Scientist: What is the target, and where does the binder sit?

Colleague: It is a cysteine hydrolase from Actinomycetes. The site is mostly loops, bordered by bits of helix and strand. Every structure and outcome here is computed, with no binding measurements behind it.

Scientist: The target sequence is MGNNPRVEEPYDLGPDHTVLLGVDLQQGFSDGGWEHTPDAPAAVANFRAAAAAWRAAGGRVVLCREIYYPEDYPGPDGQPIPEVVAHHPLMSGRDNAEFYPDLVGADDVVMRKTGFSAVADGNLIEILTDNGWDTVVMGGLTTPICVGTTSDALSMAGIKVVILEDACASQSFEGFSAQDAHEFALARFRYLFGQTMTTSQFVAQTDAGAEMRSRVLGPAV

Our first template, a 90-residue minibinder, is MSEAFDRFDDEEKDLLMSFAAYLLRRAGAFRRLTGEEISEFLDELFEIVAAMSPEDREEILSLLAAAGRDSTAFEEAARLYERHRREARR

The predicted pose of the binder on its target:
Amino acid sequence: MGNNPRVEEPYDLGPDHTVLLGVDLQQGFSDGGWEHTPDAPAAVANFRAAAAAWRAAGGRVVLCREIYYPEDYPGPDGQPIPEVVAHHPLMSGRDNAEFYPDLVGADDVVMRKTGFSAVADGNLIEILTDNGWDTVVMGGLTTPICVGTTSDALSMAGIKVVILEDACASQSFEGFSAQDAHEFALARFRYLFGQTMTTSQFVAQTDAGAEMRSRVLGPAV
Amino acid sequence: MSEAFDRFDDEEKDLLMSFAAYLLRRAGAFRRLTGEEISEFLDELFEIVAAMSPEDREEILSLLAAAGRDSTAFEEAARLYERHRREARR
């Protein structure tokens, strides 16, 4: 019957077992861009703020992007199809495929995906397992598509997921406005799989957690 | 790639390749198609658009140019394309 899992308590977001994931924060998903995403500027700004606070608290960041290379499109003779290499919107080297500026931190993990889901179309589960991460806080583009398919797959794999609701944005499609598509994707996720919060709530919790650890350890003597 | 591809300028090629990417990505077809099947898909797409009336060709290219501002434009372009694709398969 599609019943949601019971989620009664806020998840523990300690940086020793939690990772912050940015999904497809790429210039092709923009206001007026290749994939028109009117609220992408605000979502990206919020993700940057979340990532800055998270890194300062000792947290790790994973950034995935959808990107293609010439060898992904072999023609009948096994050589890259020249027209695809020259014109594919997410081909390596095109601005659309590049991350937004000032997003990638020095110690961040950058991963590739070749479809919607960083799980089904990328190696996200292996990255999580290798690092002992059982909890993911995420933002990205777009809320119902690459964010939604990734959050679904993570949740079904038993990973605890929190979506930063204002660090995601959607396109319009199928008669739904961008805002309606975004809100429905978040509502569906809360109903079925996990939790959401605002970027401000995440930053506040992240800062409070770091302050508490500093008090417990005390000044170095 | 067919001679139809060469009938378009670079801006039109970019628009039509973005449209092809939209169609393939939305359907999840990238993971299921061989390079040969992708090449055949692209040949068909360019042939169909090239064979449209000047009016319909201008309409679909205008829709694709608007898609950066209005993602429902891809859906409209897809409907126009599929109508011509069905007619061409007769």
């Amino acid at each position: 019957m599609g019943n949601n899992p019971r989620v009664e308590e806020p998840y523990d977001l300690g940086p020793d077992h939690t990772v912050l994931l940015g999904v497809d924060l790429q210039q092709g998903f923009s206001d007026g861009g290749w994939e028109h995403t009117p609220d992408a500027p605000a979502a990206v700004a919020n993700f940057r703020a979340a990532a800055a606070a998270w890194r300062a608290a000792g947290g790790r960041v994973v950034l995935c992007r959808e990107i293609y290379y010439p060898e992904d499109y072999p023609g009948p003779d096994g050589q890259p199809i020249p027209e695809v290499v020259a014109h594919h919107p997410l081909m390596s080297g095109r601005d659309n495929a590049e991350f937004y500026p000032d997003l990638v931190g020095a110690d961040d993990v950058v991963m590739r995906k070749t479809g919607f889901s960083a799980v089904a179309d990328g190696n996200l589960i292996e990255i999580l397992t290798d690092n002992g991460w059982d909890t993911v806080v995420m933002g990205g583009l777009t809320t119902p598509i690459c964010v939604g398919t990734t959050s679904d797959a993570l949740s079904m794999a038993g990973i605890k997921v929190v979506i930063l609701e204002d660090a995601c944005a959607s396109q319009s499609f199928e008669g739904f406005s961008a805002q309606d598509a975004h809100e429905f994707a978040l509502a569906r996720f809360r109903y079925l799989f996990g939790q959401t919060m605002t970027t401000s709530q995440f930053v506040a919790q992240t800062d409070a957690g770091a302050e508490m650890r500093s008090r417990v350890l005390g000044p170095a003597v | 790639m067919s001679e139809a591809f060469d009938r378009f300028d670079d801006e039109e090629k970019d628009l039509l390749m973005s449209f092809a990417a939209y169609l393939l990505r939305r359907a999840g077809a990238f993971r299921r198609l061989t390079g040969e099947e992708i090449s055949e898909f692209l040949d068909e797409l360019f042939e169909i658009v090239a064979a449209m009336s000047p009016e319909d060709r201008e309409e679909i290219l205008s829709l694709l140019a608007a898609a950066g501002r209005d993602s429902t434009a891809f859906e409209e372009a897809a409907r126009l394309y599929e109508r011509h694709r069905r007619e061409a398969r007769r």

How do they meet?

Colleague: The binder's second helix lies against target H87 and P89, with salt bridges from its D14 to target R94 and its R25 to target E66. Its later loop and fifth helix reach target H36 and Q171 to E174.

Scientist: Is R26E a neutral change for binding?

Colleague: No, it is predicted to be very detrimental. Binder R26, in helix 2, only grazes target F116, yet glutamate leaves no reliable pose. Reversing the charge near acidic target residues may be the cause.

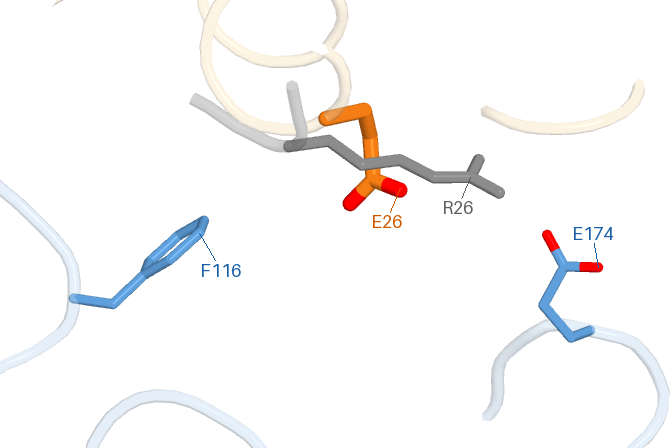
R26E laid onto the template's pose near target F116 and E174, with the old side chain gray, the new one orange and target residues blue. Throughout, dashed lines are the polar contacts of just the one model drawn; the text goes by what most predictions agree on, which may be fewer bonds.

Scientist: Does R31K tighten or loosen the modelled complex?

Colleague: Neither, so the template stays. The binder's loop arginine packs and forms a salt bridge with target D121, while lysine finds no lasting partner. That bridge appears dispensable.

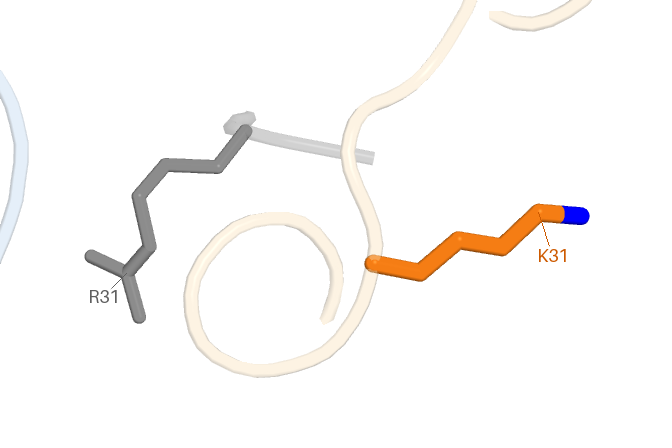
R31K with the old binder laid onto the new pose, and no target residue close enough to draw.

Scientist: Weaker or stronger with S71G?

Colleague: Much stronger in the prediction, and it becomes the template. The loop serine touches target Q171 and hydrogen-bonds to S172. Glycine gives that up for a backbone hydrogen bond to target H36. Binder S18 and A21 now engage target W34, and binder R26 pairs with target E35. Removing the side chain probably lets the binder settle against that loop.

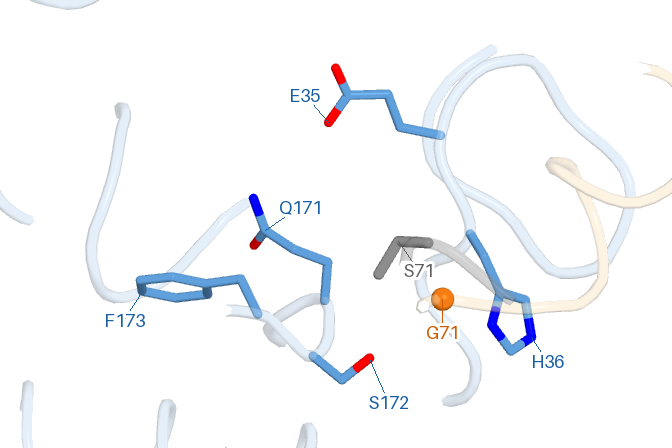
S71G with target E35, H36, Q171, S172 and F173.

Scientist: A21V would impair recognition of the target. True?

Colleague: True, the model has it impaired. Binder A21, in helix 2, nestles against target W34, H88 and P89. Valine loses W34, and the binder's S18 hydrogen bond and R26 salt bridge go too. The branched side chain seems too bulky here.

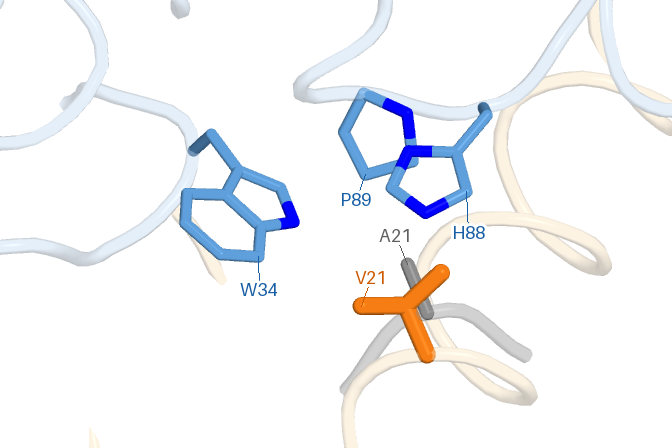
A21V with target W34, H88 and P89.

Scientist: How does R69N change affinity?

Colleague: It is predicted to lower it sharply. This binder loop arginine only brushes target D31, G32 and H36. Asparagine makes a backbone hydrogen bond to H36, but binder A21 leaves target W34. Arginine may help position the loop, or supply useful charge near D31.

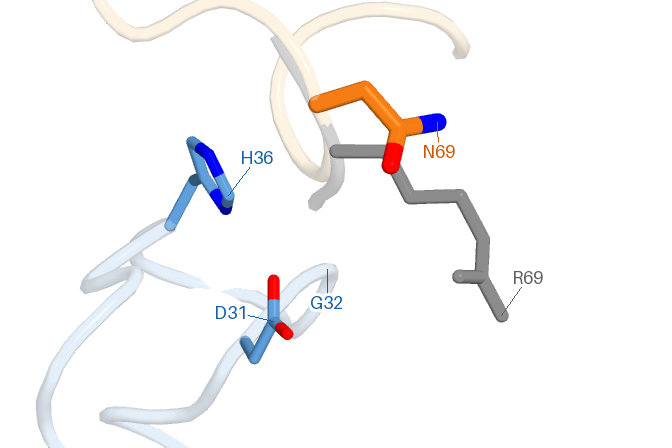
R69N with target D31, G32 and H36.

Scientist: True or false: the K13E variant binds less tightly than the template.

Colleague: True, as modelled. Binder K13, in helix 2, rests on target H87. Glutamate keeps that contact and adds a hydrogen bond, but binder F5 loses H87 and binder M17 loses target E83. The new bond apparently cannot offset the lost packing.

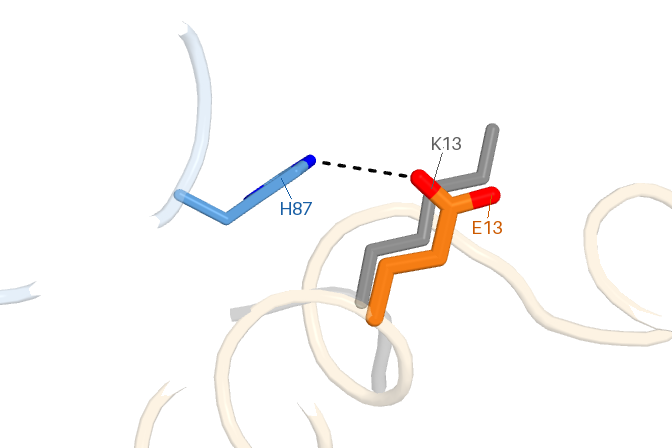
K13E with target H87.

Scientist: Is G35N neutral?

Colleague: No, it is predicted to be beneficial, and it joins S71G in the template. The glycine in binder helix 3 hardly reaches target P74, whereas asparagine packs against it, plausibly filling a small gap.

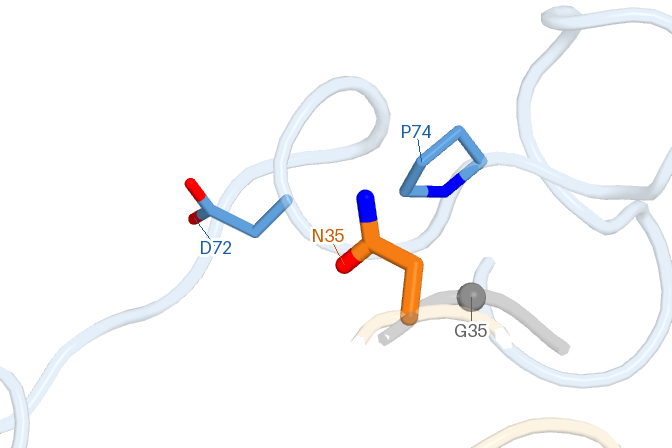
G35N with target D72 and P74.

Scientist: Does S39L tighten or loosen the complex?

Colleague: The modelled binding is about unchanged, so we keep serine. Binder S39, also in helix 3, has no consistent partner. Leucine reaches target I81, but binder A21 loses target H88, and the effects may cancel.

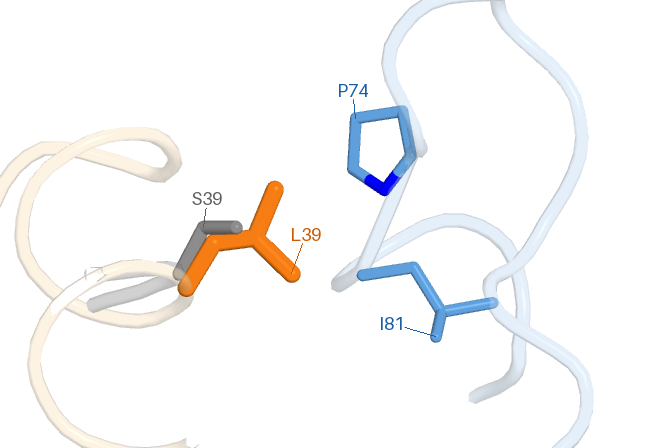
S39L with target P74 and I81.

Scientist: Weaker or stronger with E75R?

Colleague: Far weaker, the prediction says. Binder E75, in helix 5, packs on target F173 and hydrogen-bonds to the backbone of E174, despite the like charges. Arginine gains a salt bridge with E174 but loses both those interactions, and binder A21 comes off target W34. Glutamate's fit seems to outweigh charge matching.

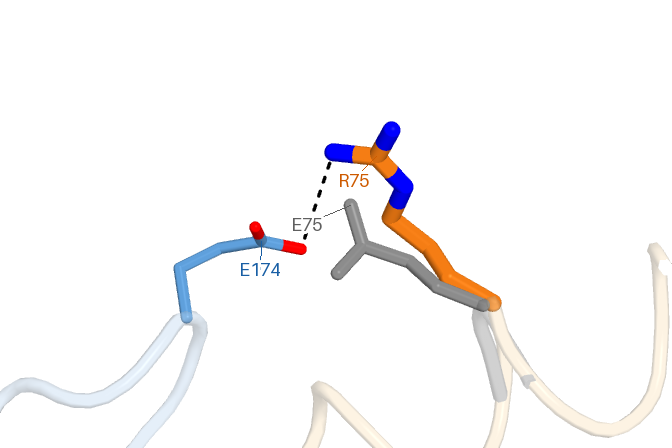
E75R beside target E174, with the old binder laid onto the new pose.

Scientist: F5Y would impair recognition. True?

Colleague: True, and severely in the model. Binder F5, in helix 1, lies against target E83 and H87. Tyrosine keeps E83 but trades packing on H87 for a hydrogen bond, while binder A21 loses target H88. Accommodating the hydroxyl may shift the binder.

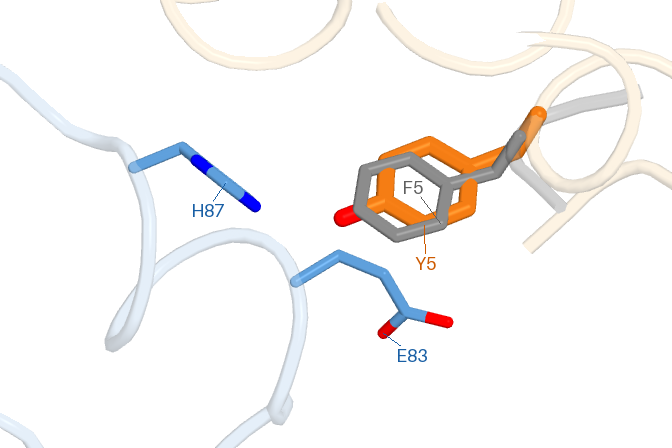
F5Y with target E83 and H87.

Scientist: How does K13E change affinity now that the template carries N35?

Colleague: Predicted affinity falls steeply. Lysine's contact with target H87 gives way to no dependable pose at all. In both backgrounds, acid may sit poorly beside the binder's own D10 and D14.

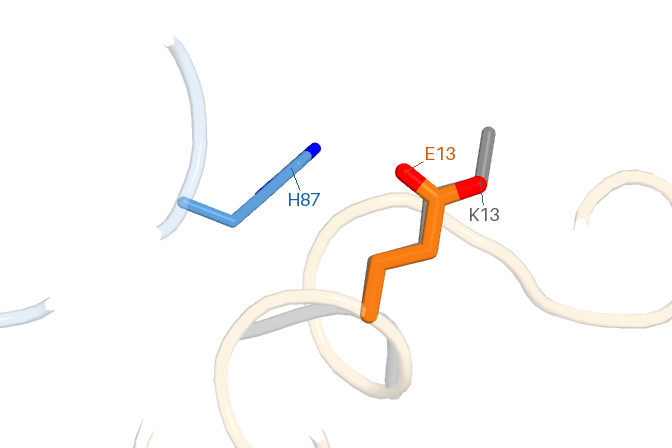
K13E laid onto the template's pose beside target H87.

Scientist: True or false: G71N binds less tightly than the template.

Colleague: True, by a wide computed margin. Binder G71 now only skims target H36 and S172. Asparagine hydrogen-bonds to the S172 backbone, as serine did, while binder A21 and F74 lose target W34. Both side chains seem to hold the binder away from that tryptophan.

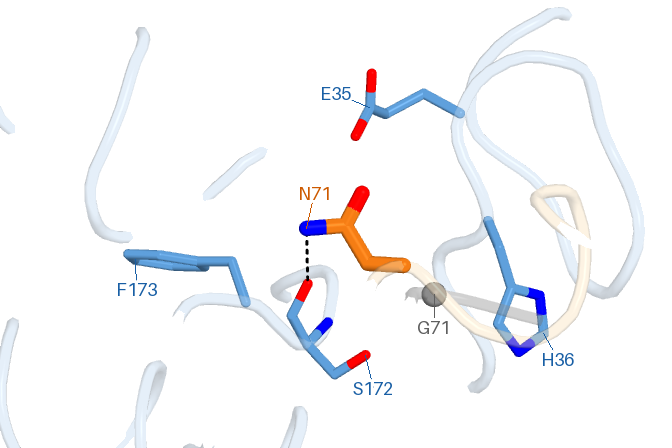
G71N with target E35, H36, S172 and F173.

Scientist: Is G68Y neutral?

Colleague: No, it is predicted to be detrimental. This binder loop glycine shares a backbone hydrogen bond with target G32. Tyrosine instead packs along target G32 to W34 and bonds to H36 through its backbone. Binder A21 and F74 lose W34, and R26 loses target E35, suggesting the ring displaces better contacts.

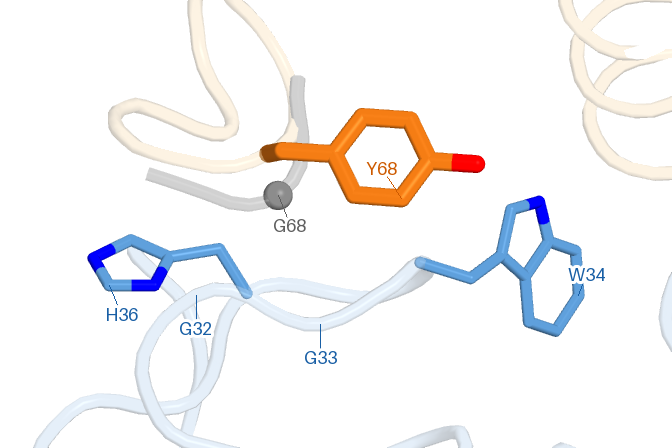
G68Y with target G32, G33, W34 and H36.

Scientist: On the present template, does R26E tighten or loosen the complex?

Colleague: It greatly loosens the modelled complex. Binder R26 now has a salt bridge with target E35, and glutamate again yields no credible pose. Charge repulsion would fit both results, though the earlier one shows that losing this bridge is not the whole story.

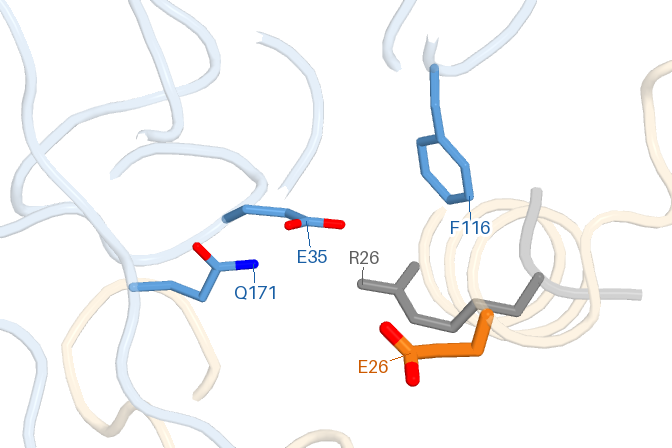
R26E laid onto the template's pose near target E35, F116 and Q171.

Scientist: Weaker or stronger with R69S?

Colleague: Much weaker, as computed. Arginine lightly touches target G32 and H36, serine just H36, and binder G68 gains a backbone bond to H36. The contacts don't explain the drop, but both serine and asparagine lack arginine's length and charge.

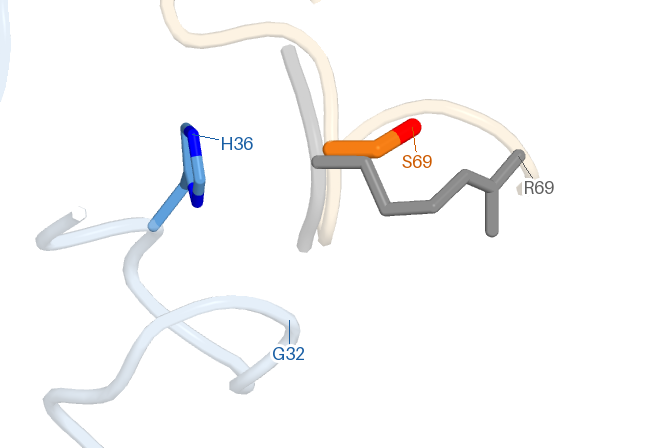
R69S with target G32 and H36.

Scientist: D10Q would impair recognition. True?

Colleague: True, according to the prediction. Binder D10, in helix 2, packs against target H87, which glutamine scarcely touches. The shorter, charged side chain may suit the histidine better.

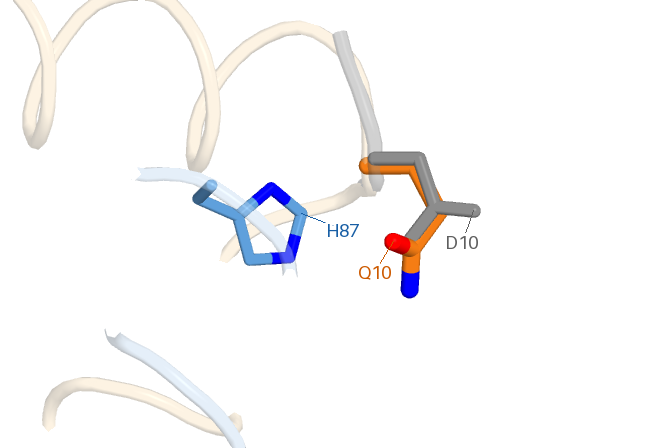
D10Q with target H87.

Scientist: How does A29L change affinity?

Colleague: Expect a large drop. Binder A29, in helix 2, sits against target F116, while leucine holds no stable contact. Binder F30 takes over F116, and binder M17 and A21 lose target H88. The extra bulk probably pushes the helix out of place.

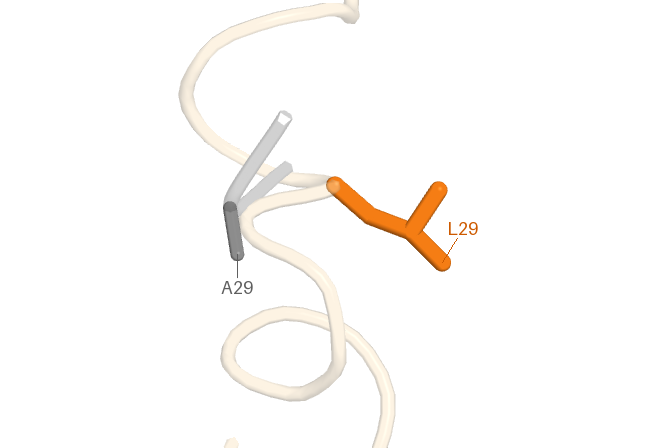
A29L with the old binder laid onto the new pose, and no target residue close enough to draw.

Scientist: Which design comes out best overall?

Colleague: G35N/S71G, with a confidently modelled interface and much stronger predicted binding than the start. Its sequence is MSEAFDRFDDEEKDLLMSFAAYLLRRAGAFRRLTNEEISEFLDELFEIVAAMSPEDREEILSLLAAAGRDGTAFEEAARLYERHRREARR

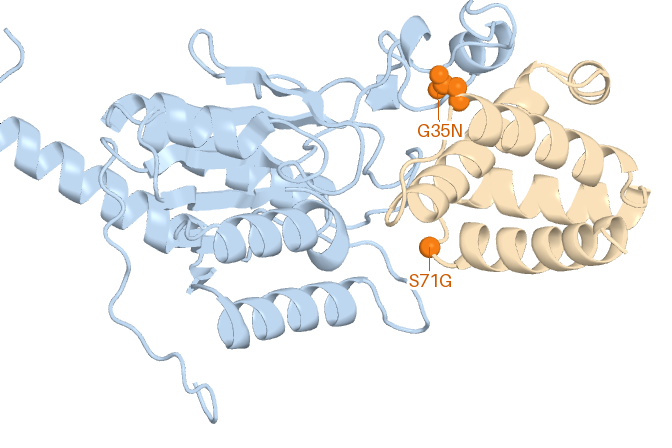
The final complex, with the target pale blue, the binder pale orange and the side chains changed by G35N/S71G as orange spheres.

Scientist: What does this target want from a binder?

Colleague: The predictions favor a close fit of helix 2, with binder S18 and A21, helped by F74, against target W34. They favor alanine at binder 21 and 29, glycine at 68 and 71, and asparagine at 35 against target P74. Around target H87, they prefer binder F5, D10 and K13 to the replacements tried. Binder R26 pairs with target E35, E75 holds the backbone of target E174, and R69 matters despite little contact. Binder D14, M17 and R25 also carry the modelled interface, but remain untested, while positions 31 and 39 tolerate the replacements tried.

They disfavor acid at binder 13 or 26, short polar residues at 69, and bulk at the alanine and glycine positions. Above all, they argue against buying a new hydrogen bond or salt bridge at the cost of packing on target W34, H87 or H88.